# Editing a nanobody against acyl carrier protein

Target, acyl carrier protein from Flavobacteriales: MDEFKIRFNKLLVHKFGVHQNQIRPEAYFTKDLGADMLDIVELMLEFENEFNIAIPENEAEKLNTFGDAETYIRNVIENADS

Starting nanobody, numbered sequentially along the chain: QGQLVESGGGLVQPGGSLRLSCADAGDDFSLYTMAWYRQAPGKERELVARISYRGSTKYADFVKGRFTISRDNAKSTLYLQMNSLKPEDTAMYYCARIRVSIDGDETPNYWGQGTRVTVSA

Predicted starting complex, target first:
């Protein structure tokens, strides 16, 4: 497990109180973890701070599962080259 | 969130070399895009070089191969090797953490205190 995944999982474990094996790419923040809209806003801010990235609101709206978030954040931090 | 602390500045003659270091006290360094900026008296801060977390580099045009940015993620340290120094390189040099976005925007959003480089004829 690479360093990104370790930190990503740790953040989710801390935020939602889940076990690491519950962090599956298909799991929804809302229906599978019971996150409400405030939880989602807070989560996006925590991603921004943890990884020093910007997540515009229109992009945040598309991040519905752990896999969506993981892929997006990896793309942003790896998007240092064209 | 760690503090950024620069070192390695000093007085050097034209043609000389210096190696700047920037220590990040936090545990998060390895995933950040990092940069060196400089500010000469009376001028705005300008990018010197930046390096992505995977090691991809970009340099300002004025560097012209004289400087090399690098990182050691195990030591949470950013470096700038400066060779063939000229009087116009005289400036405060700042380490910066770069906020990145999906559209490729890179904005410095956290700064160290700076280290002074003086190149005197």
């Amino acid at each position: 497990m690479d360093e990104f995944k370790i930190r990503f999982n740790k953040l989710l474990v801390h935020k939602f109180g889940v076990h690491q094996n519950q962090i599956r790419p298909e799991a929804y923040f809302t229906k599978d973890l019971g996150a409400d809209m405030l939880d989602i806003v807070e989560l996006m801010l925590e991603f921004e701070n943890e990884f020093n990235i910007a997540i515009p609101e229109n992009e945040a709206e598309k991040l519905n599962t752990f896999g969506d978030a993981e892929t997006y954040i990896r793309n942003v931090i790896e998007n240092a080259d064209s | 969130q760690g503090q950024l602390v620069e070192s390695g500045g000093g007085l050097v003659q034209p043609g000389g070399s210096l190696r700047l270091s920037c220590a990040d006290a936090g545990d998060d360094f390895s995933l950040y895009t990092m940069a060196w900026y400089r500010q000469a008296p009376g001028k705005e801060r300008e990018l010197v070089a930046r390096i992505s977390y995977r090691g991809s580099t970009k340099y300002a045009d004025f560097v012209k191969g004289r400087f090399t940015i690098s990182r050691d993620n195990a030591k949470s340290t950013l470096y700038l090797q400066m060779n063939s120094l000229k009087p116009e390189d005289t400036a405060m040099y700042y380490c910066a953490r770069i906020r990145v976005s999906i559209d490729g925007d890179e904005t410095p959003n956290y700064w160290g205190q700076g280290t002074r480089v003086t190149v005197s004829a």

All structures and binding outcomes here were predictions, with no measurements behind them.

Mutant 1. Where L31→A, Y32→N, E106→K and N109→T were made, predicted affinity fell steeply. In the binder's CDR1 loop, L31 had rested against target F4, R7 and F51, and Y32 against target F51 and N52. In CDR3, N109 had hydrogen-bonded to target N52, while E106 was peripheral. The mutant could not be placed reliably, perhaps because smaller side chains left the phenylalanines uncovered. The starting nanobody remained the working design.

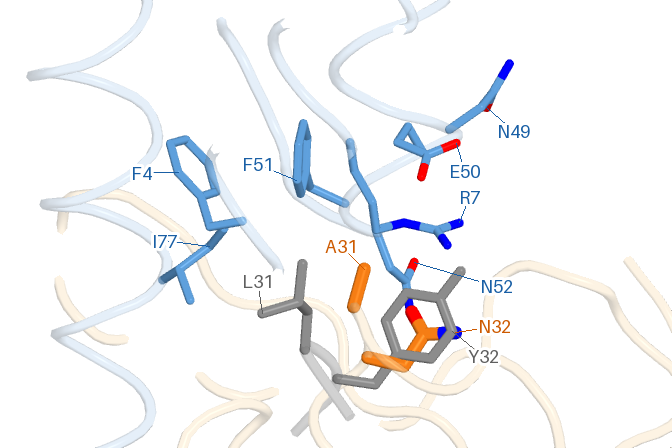
L31→A and Y32→N near target F4, R7, F51 and N52, with old side chains gray, new ones orange and target residues blue. In every panel, a dashed line is a polar contact in that particular model; only those that persist from model to model count as bonds in the text.

Mutant 2. For R54→T with N109→D, the predicted change in binding was a large decrease. Binder R54, in CDR2, had only grazed target E78. No trustworthy pose emerged, but removing a positive charge and adding a negative one may have suited this acidic target poorly.

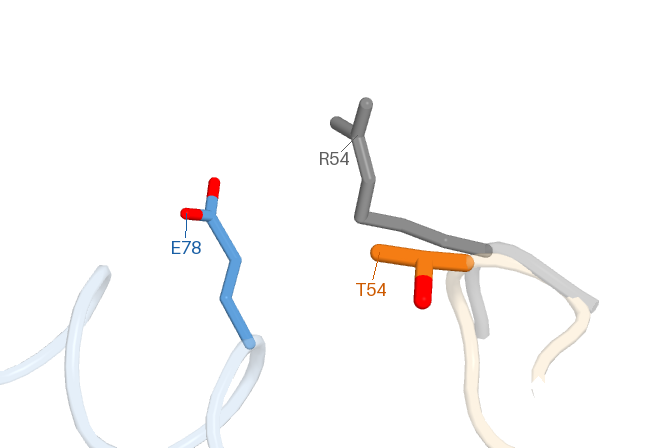
R54→T beside target E78, laid onto the earlier design's pose.

Mutant 3. Summed up briefly, the prediction for S52→Y with V100→T was far worse, with no dependable pose. Binder S52 had touched target A80, while binder V100 had paired its backbone with target N52 and A54 and leaned on I53 and V76. Either added bulk at 52 or a hydroxyl in that nonpolar patch could have been responsible.

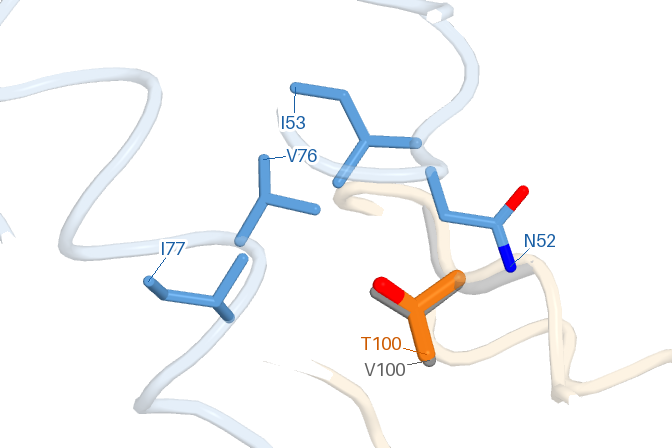
V100→T among target N52, I53, V76 and I77.

Mutant 4. With D28→S, the binder outperformed the working design in predicted binding. This CDR1 position gave up its contacts with target R7, including a salt bridge, and hydrogen-bonded to target E50. Target E3 lost a hydrogen bond to binder S30 but gained contact with binder L31. A neutral residue probably sat more comfortably near the glutamate. The edit was carried forward.

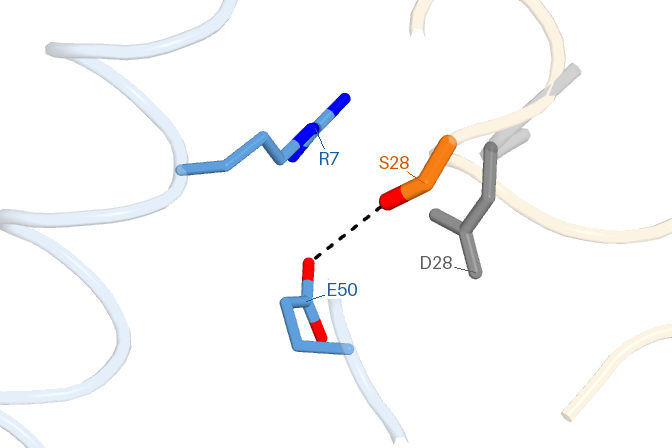
D28→S with target R7 and E50.

Mutant 5. When it came to S28→P, L31→I, Y32→V and R54→T, modelled binding got much worse. Binder positions 28 and 32 both lost hydrogen bonds to target E50, and the valine fell short of target F51, which the isoleucine still touched. Binder T54 replaced salt bridges to target E78 and D81 with a hydrogen bond to D81. No single loss could be blamed.

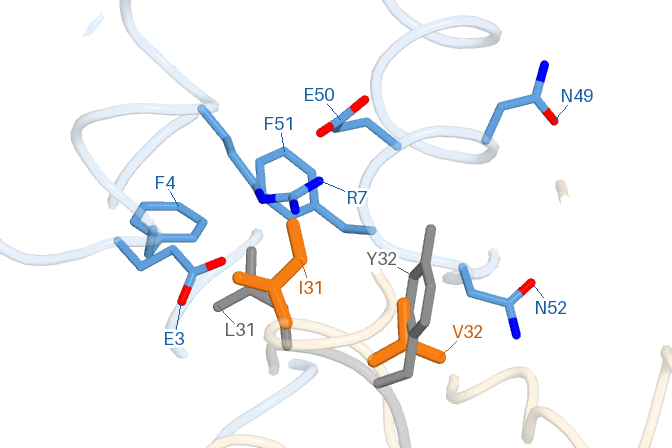
L31→I and Y32→V near target E50, F51 and N52.

Mutant 6. Introducing L31→D, S56→H, I98→L and S101→I greatly decreased predicted affinity and left the pose uncertain. Binder S56 had touched target D81, binder I98 had bonded through its backbone to target N52, and binder S101 had been marginal. A carboxylate at 31, facing target F4 and F51, was a plausible cause, since burying charge is costly.

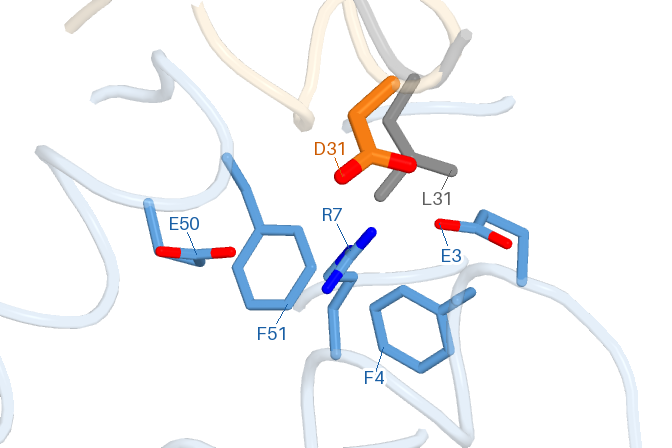
L31→D near target E3, F4 and F51, laid onto the earlier design's pose.

Mutant 7. Where R99→H was made, computed affinity dropped sharply. The CDR3 histidine lay against target N52, I53 and A54, as the arginine had, and even added hydrogen bonds to the target backbone. The contacts did not explain the drop, although arginine's charge may have attracted the acidic target from a distance.

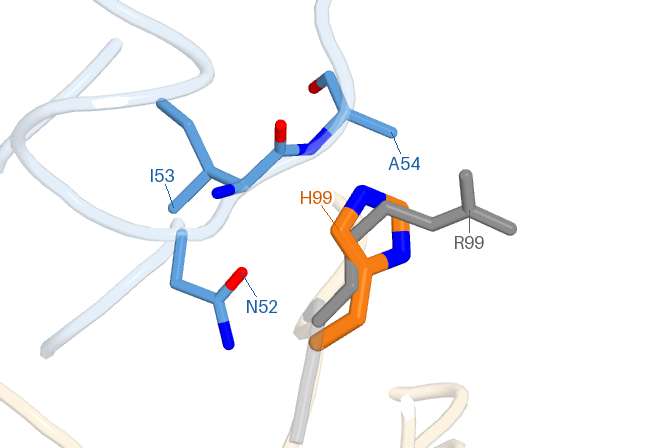
R99→H against target N52, I53 and A54.

Mutant 8. For D27→A, R99→Y, I102→L and E106→A, the computed change in binding was a steep decrease, and no reliable complex was found. Binder D27 and E106 had hardly met the target, whereas binder I102 had nestled against target Y72, N75 and V76. Altered branching at 102 or lost charge at 99 could have mattered.

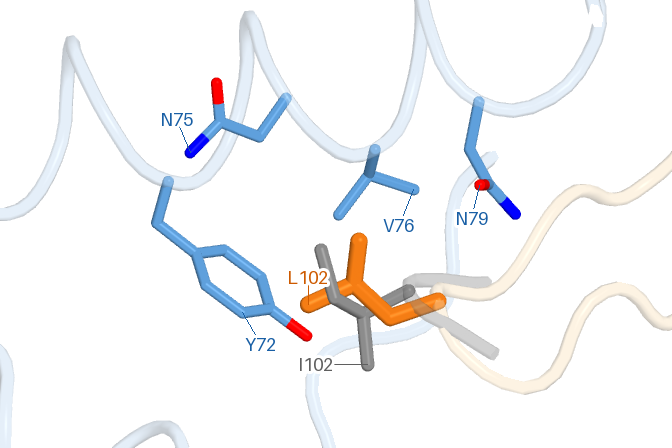
I102→L beside target Y72, N75, V76 and N79.

Mutant 9. In short, S30→R with R99→Y was predicted to be much worse, with no credible pose. Binder S30 had only brushed target E3. Net charge was unchanged, which suggested that an arginine in CDR1 could not stand in for the one lying along target N52 to A54.

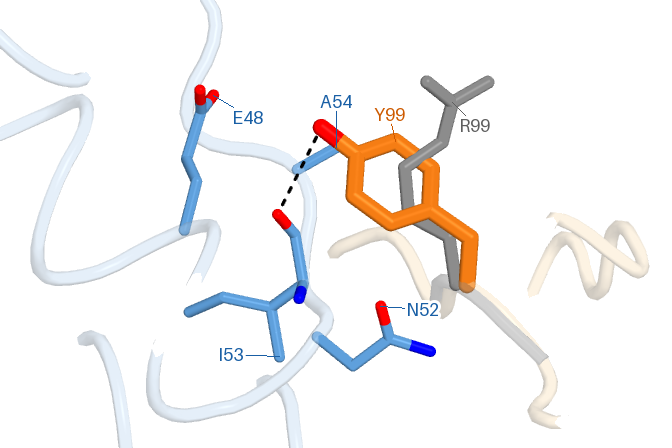
R99→Y near target E48, N52, I53 and A54.

Mutant 10. Assessed with L31→I and S52→K, the binder was predicted to outperform the working design. The isoleucine kept contact with target E3 and F51, though not F4 or R7. Binder position 52 left target A80 and D81 to hydrogen-bond with the backbone of N79. Some other contacts lapsed, but binder Y53 gained target F4, and binder R54 formed a salt bridge with target D2. CDR2 may have settled into a better fit. Both edits were kept, their contributions unresolved.

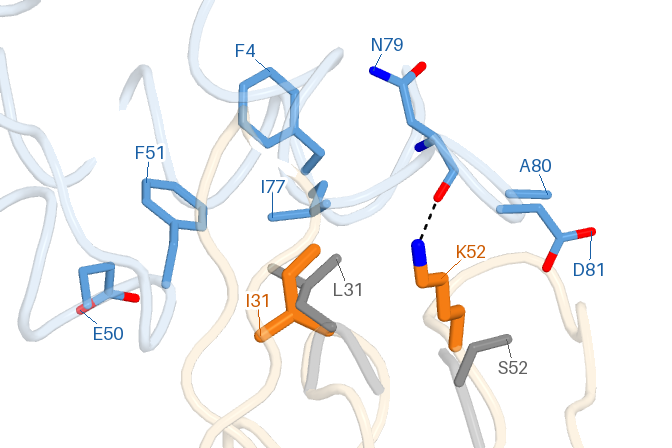
L31→I and S52→K with target F4, F51, N79, A80 and D81.

Mutant 11. As for K52→N, R54→E, S56→L and S101→V, predicted binding got far worse. Binder position 52 lost its hydrogen bond, and position 54 traded salt bridges with target D2 and E78 for a like charge beside E78. Binder Y53 also lost target F4. New contacts, from the leucine to target D81 and the valine to target A54 and P56, apparently did not compensate.

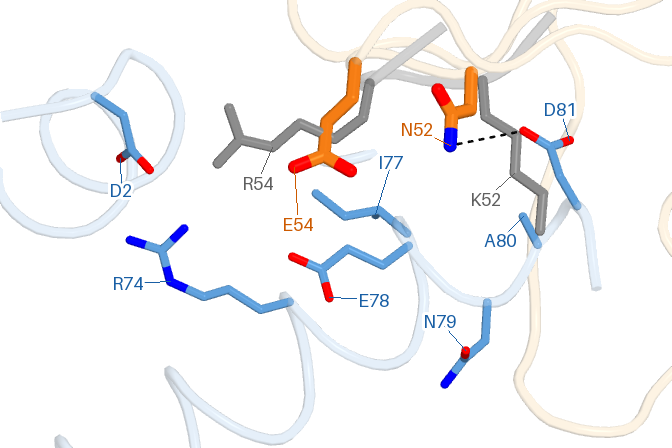
K52→N and R54→E near target D2, E78 and N79.

Mutant 12. Introducing S28→L, K52→S, Y53→F and R54→T strongly decreased expected affinity. The leucine touched target R7 without serine's hydrogen bond, and binder positions 52 and 54 switched to target D81, giving up the arginine's salt bridges. Lacking a hydroxyl, binder F53 kept target I77 and E78 but lost F4. A looser hold on the target's N-terminus possibly contributed.

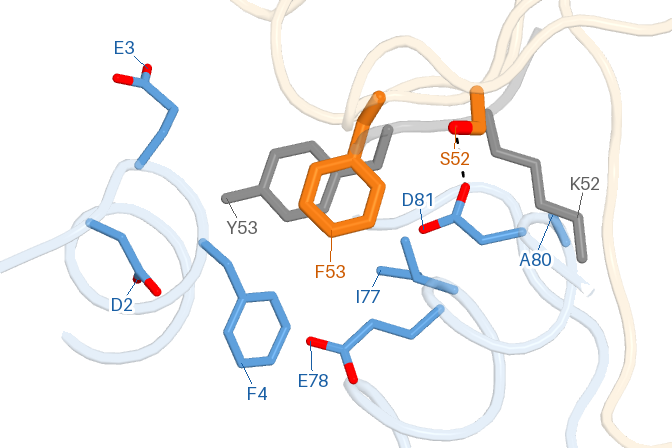
Y53→F and K52→S near target F4, I77, E78 and D81.

Mutant 13. Where D27→Y and Y53→K were made, modelled affinity plunged. Binder position 27 lost its backbone hydrogen bond to target R7. The lysine formed a salt bridge with target E78 but gave up F4 and I77, and binder R54 lost target D2. The new ion pair seemed a poor trade for the ring.

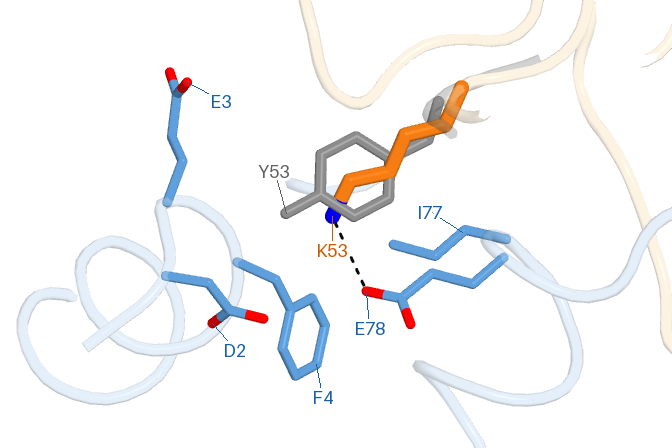
Y53→K with target D2, F4, I77 and E78.

Mutant 14. For Y53→M with R54→N, the expected change in binding was a decrease. Methionine held target I77 and E78 but not F4, and asparagine replaced the salt bridges with a hydrogen bond to the backbone of target E78. Retaining nonpolar contact may have limited the damage.

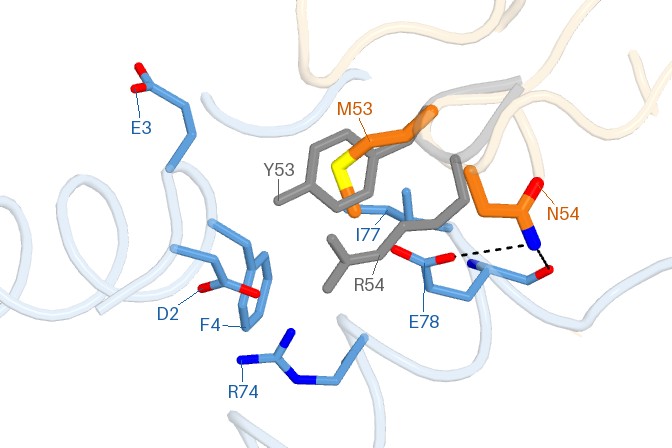
Y53→M and R54→N near target D2, F4, I77 and E78.

Mutant 15. In a word, the prediction for S28→G, Y32→K, I98→V and S101→A was better. Binder positions 27 and 28 lost hydrogen bonds to target R7, and the new lysine kept target N52 but not F51. Both CDR3 positions retained their contacts, while binder K52 gained target I77 and a hydrogen bond to the backbone of V76. That shift or the added positive charge may have helped, though no edit was isolated. All four entered the working design.

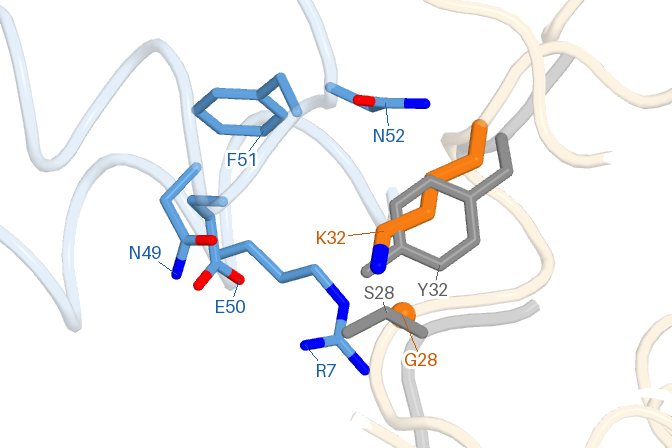
Y32→K and S28→G near target R7, F51 and N52.

Mutant 16. With G28→R, the binder underperformed the working design in predicted binding. Glycine had scarcely reached target R7. Arginine formed a salt bridge with target E50 but pressed its charge against R7, while binder D27 lost its salt bridge to that residue and binder I31 lost target F4. Repulsion and crowding probably outweighed the gain.

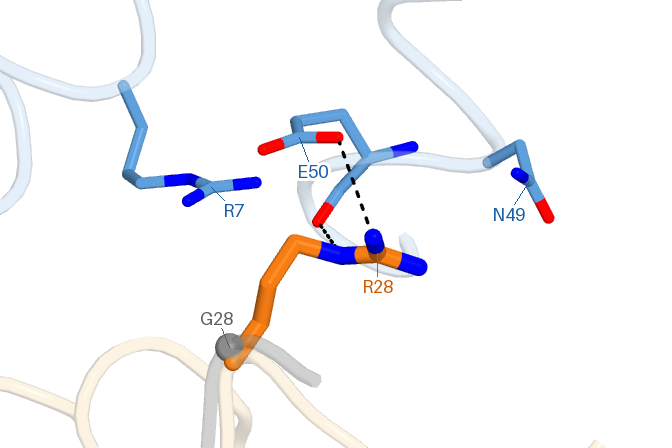
G28→R with target R7, N49 and E50.

Mutant 17. When it came to R99→Y alone, computed binding got far worse. Tyrosine kept target N52, I53 and A54 and added a hydrogen bond to the I53 backbone. Elsewhere, binder R50 gained a salt bridge to target D81, while binder K52 and Y53 lost target I77 and D2, respectively. As with histidine, local contacts offered no explanation, leaving lost charge a likely cause.

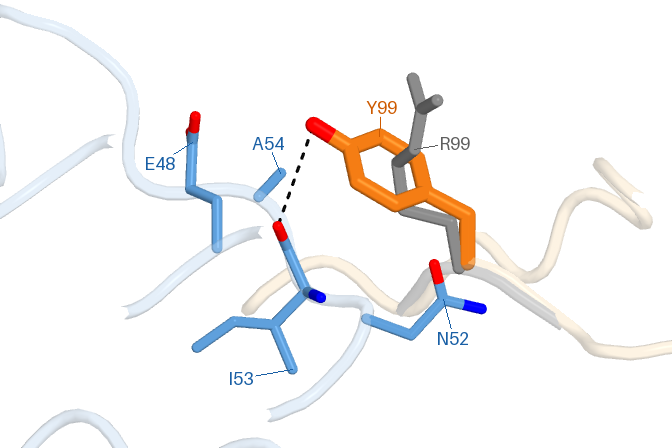
R99→Y beside target E48, N52, I53 and A54.

Mutant 18. Introducing Y53→R decreased predicted affinity. The tyrosine had hydrogen-bonded to target D2 and the backbone of E3 and F4, with its ring against F4, I77 and E78. Arginine kept the last two and formed a salt bridge with target E78, but approached the like charge of target R74. Every replacement tried at 53 lost target F4, suggesting that tyrosine was valuable for bridging the target's two ends.

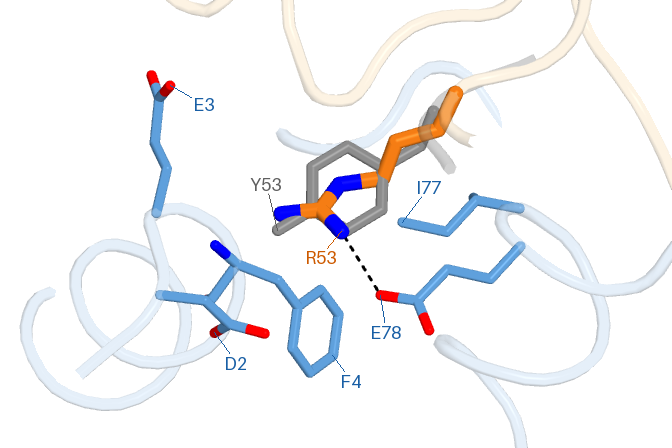
Y53→R near target D2, E3, F4, I77 and E78.

The best design was mutant 15, predicted to bind far better than the start. It carried D28→G, L31→I, Y32→K, S52→K, I98→V and S101→A.

Final sequence: QGQLVESGGGLVQPGGSLRLSCADAGDGFSIKTMAWYRQAPGKERELVARIKYRGSTKYADFVKGRFTISRDNAKSTLYLQMNSLKPEDTAMYYCARVRVAIDGDETPNYWGQGTRVTVSA

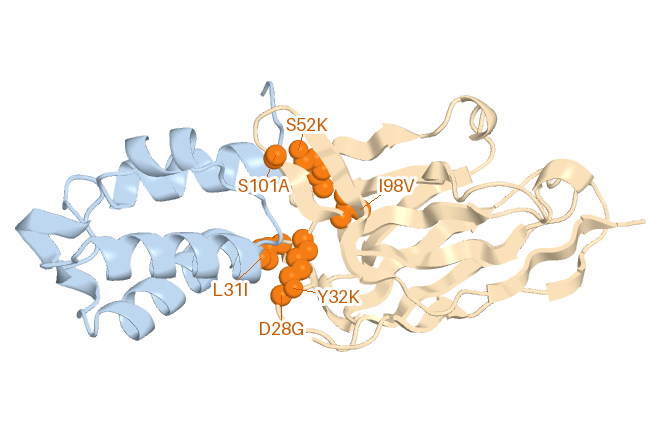
The whole final complex, with the target pale blue, the binder pale orange and side chains that differ from the start as orange spheres.

The predictions favored a binder that engaged all three loops. In CDR1, they favored a small, neutral residue at 28 and a hydrophobic one at 31, against target F4 and F51. In CDR2, they favored tyrosine at 53, flanked by lysine at 52 to reach the target backbone and arginine at 54 to pair with target D2 and E78. In CDR3, they favored arginine at 99, backbone bonds from 98 and 100 to the target's N52 to A54 loop, nonpolar side chains at 100 and 102 against target V76, and asparagine at 109. Only binder positions 28, 53 and 99 were edited alone, so the other preferences were less certain. The predictions argued against removing R99 or Y53, placing arginine at 28 beside target R7, and adding acidic residues at the interface. An extra hydrogen bond or salt bridge was not enough to make a design better.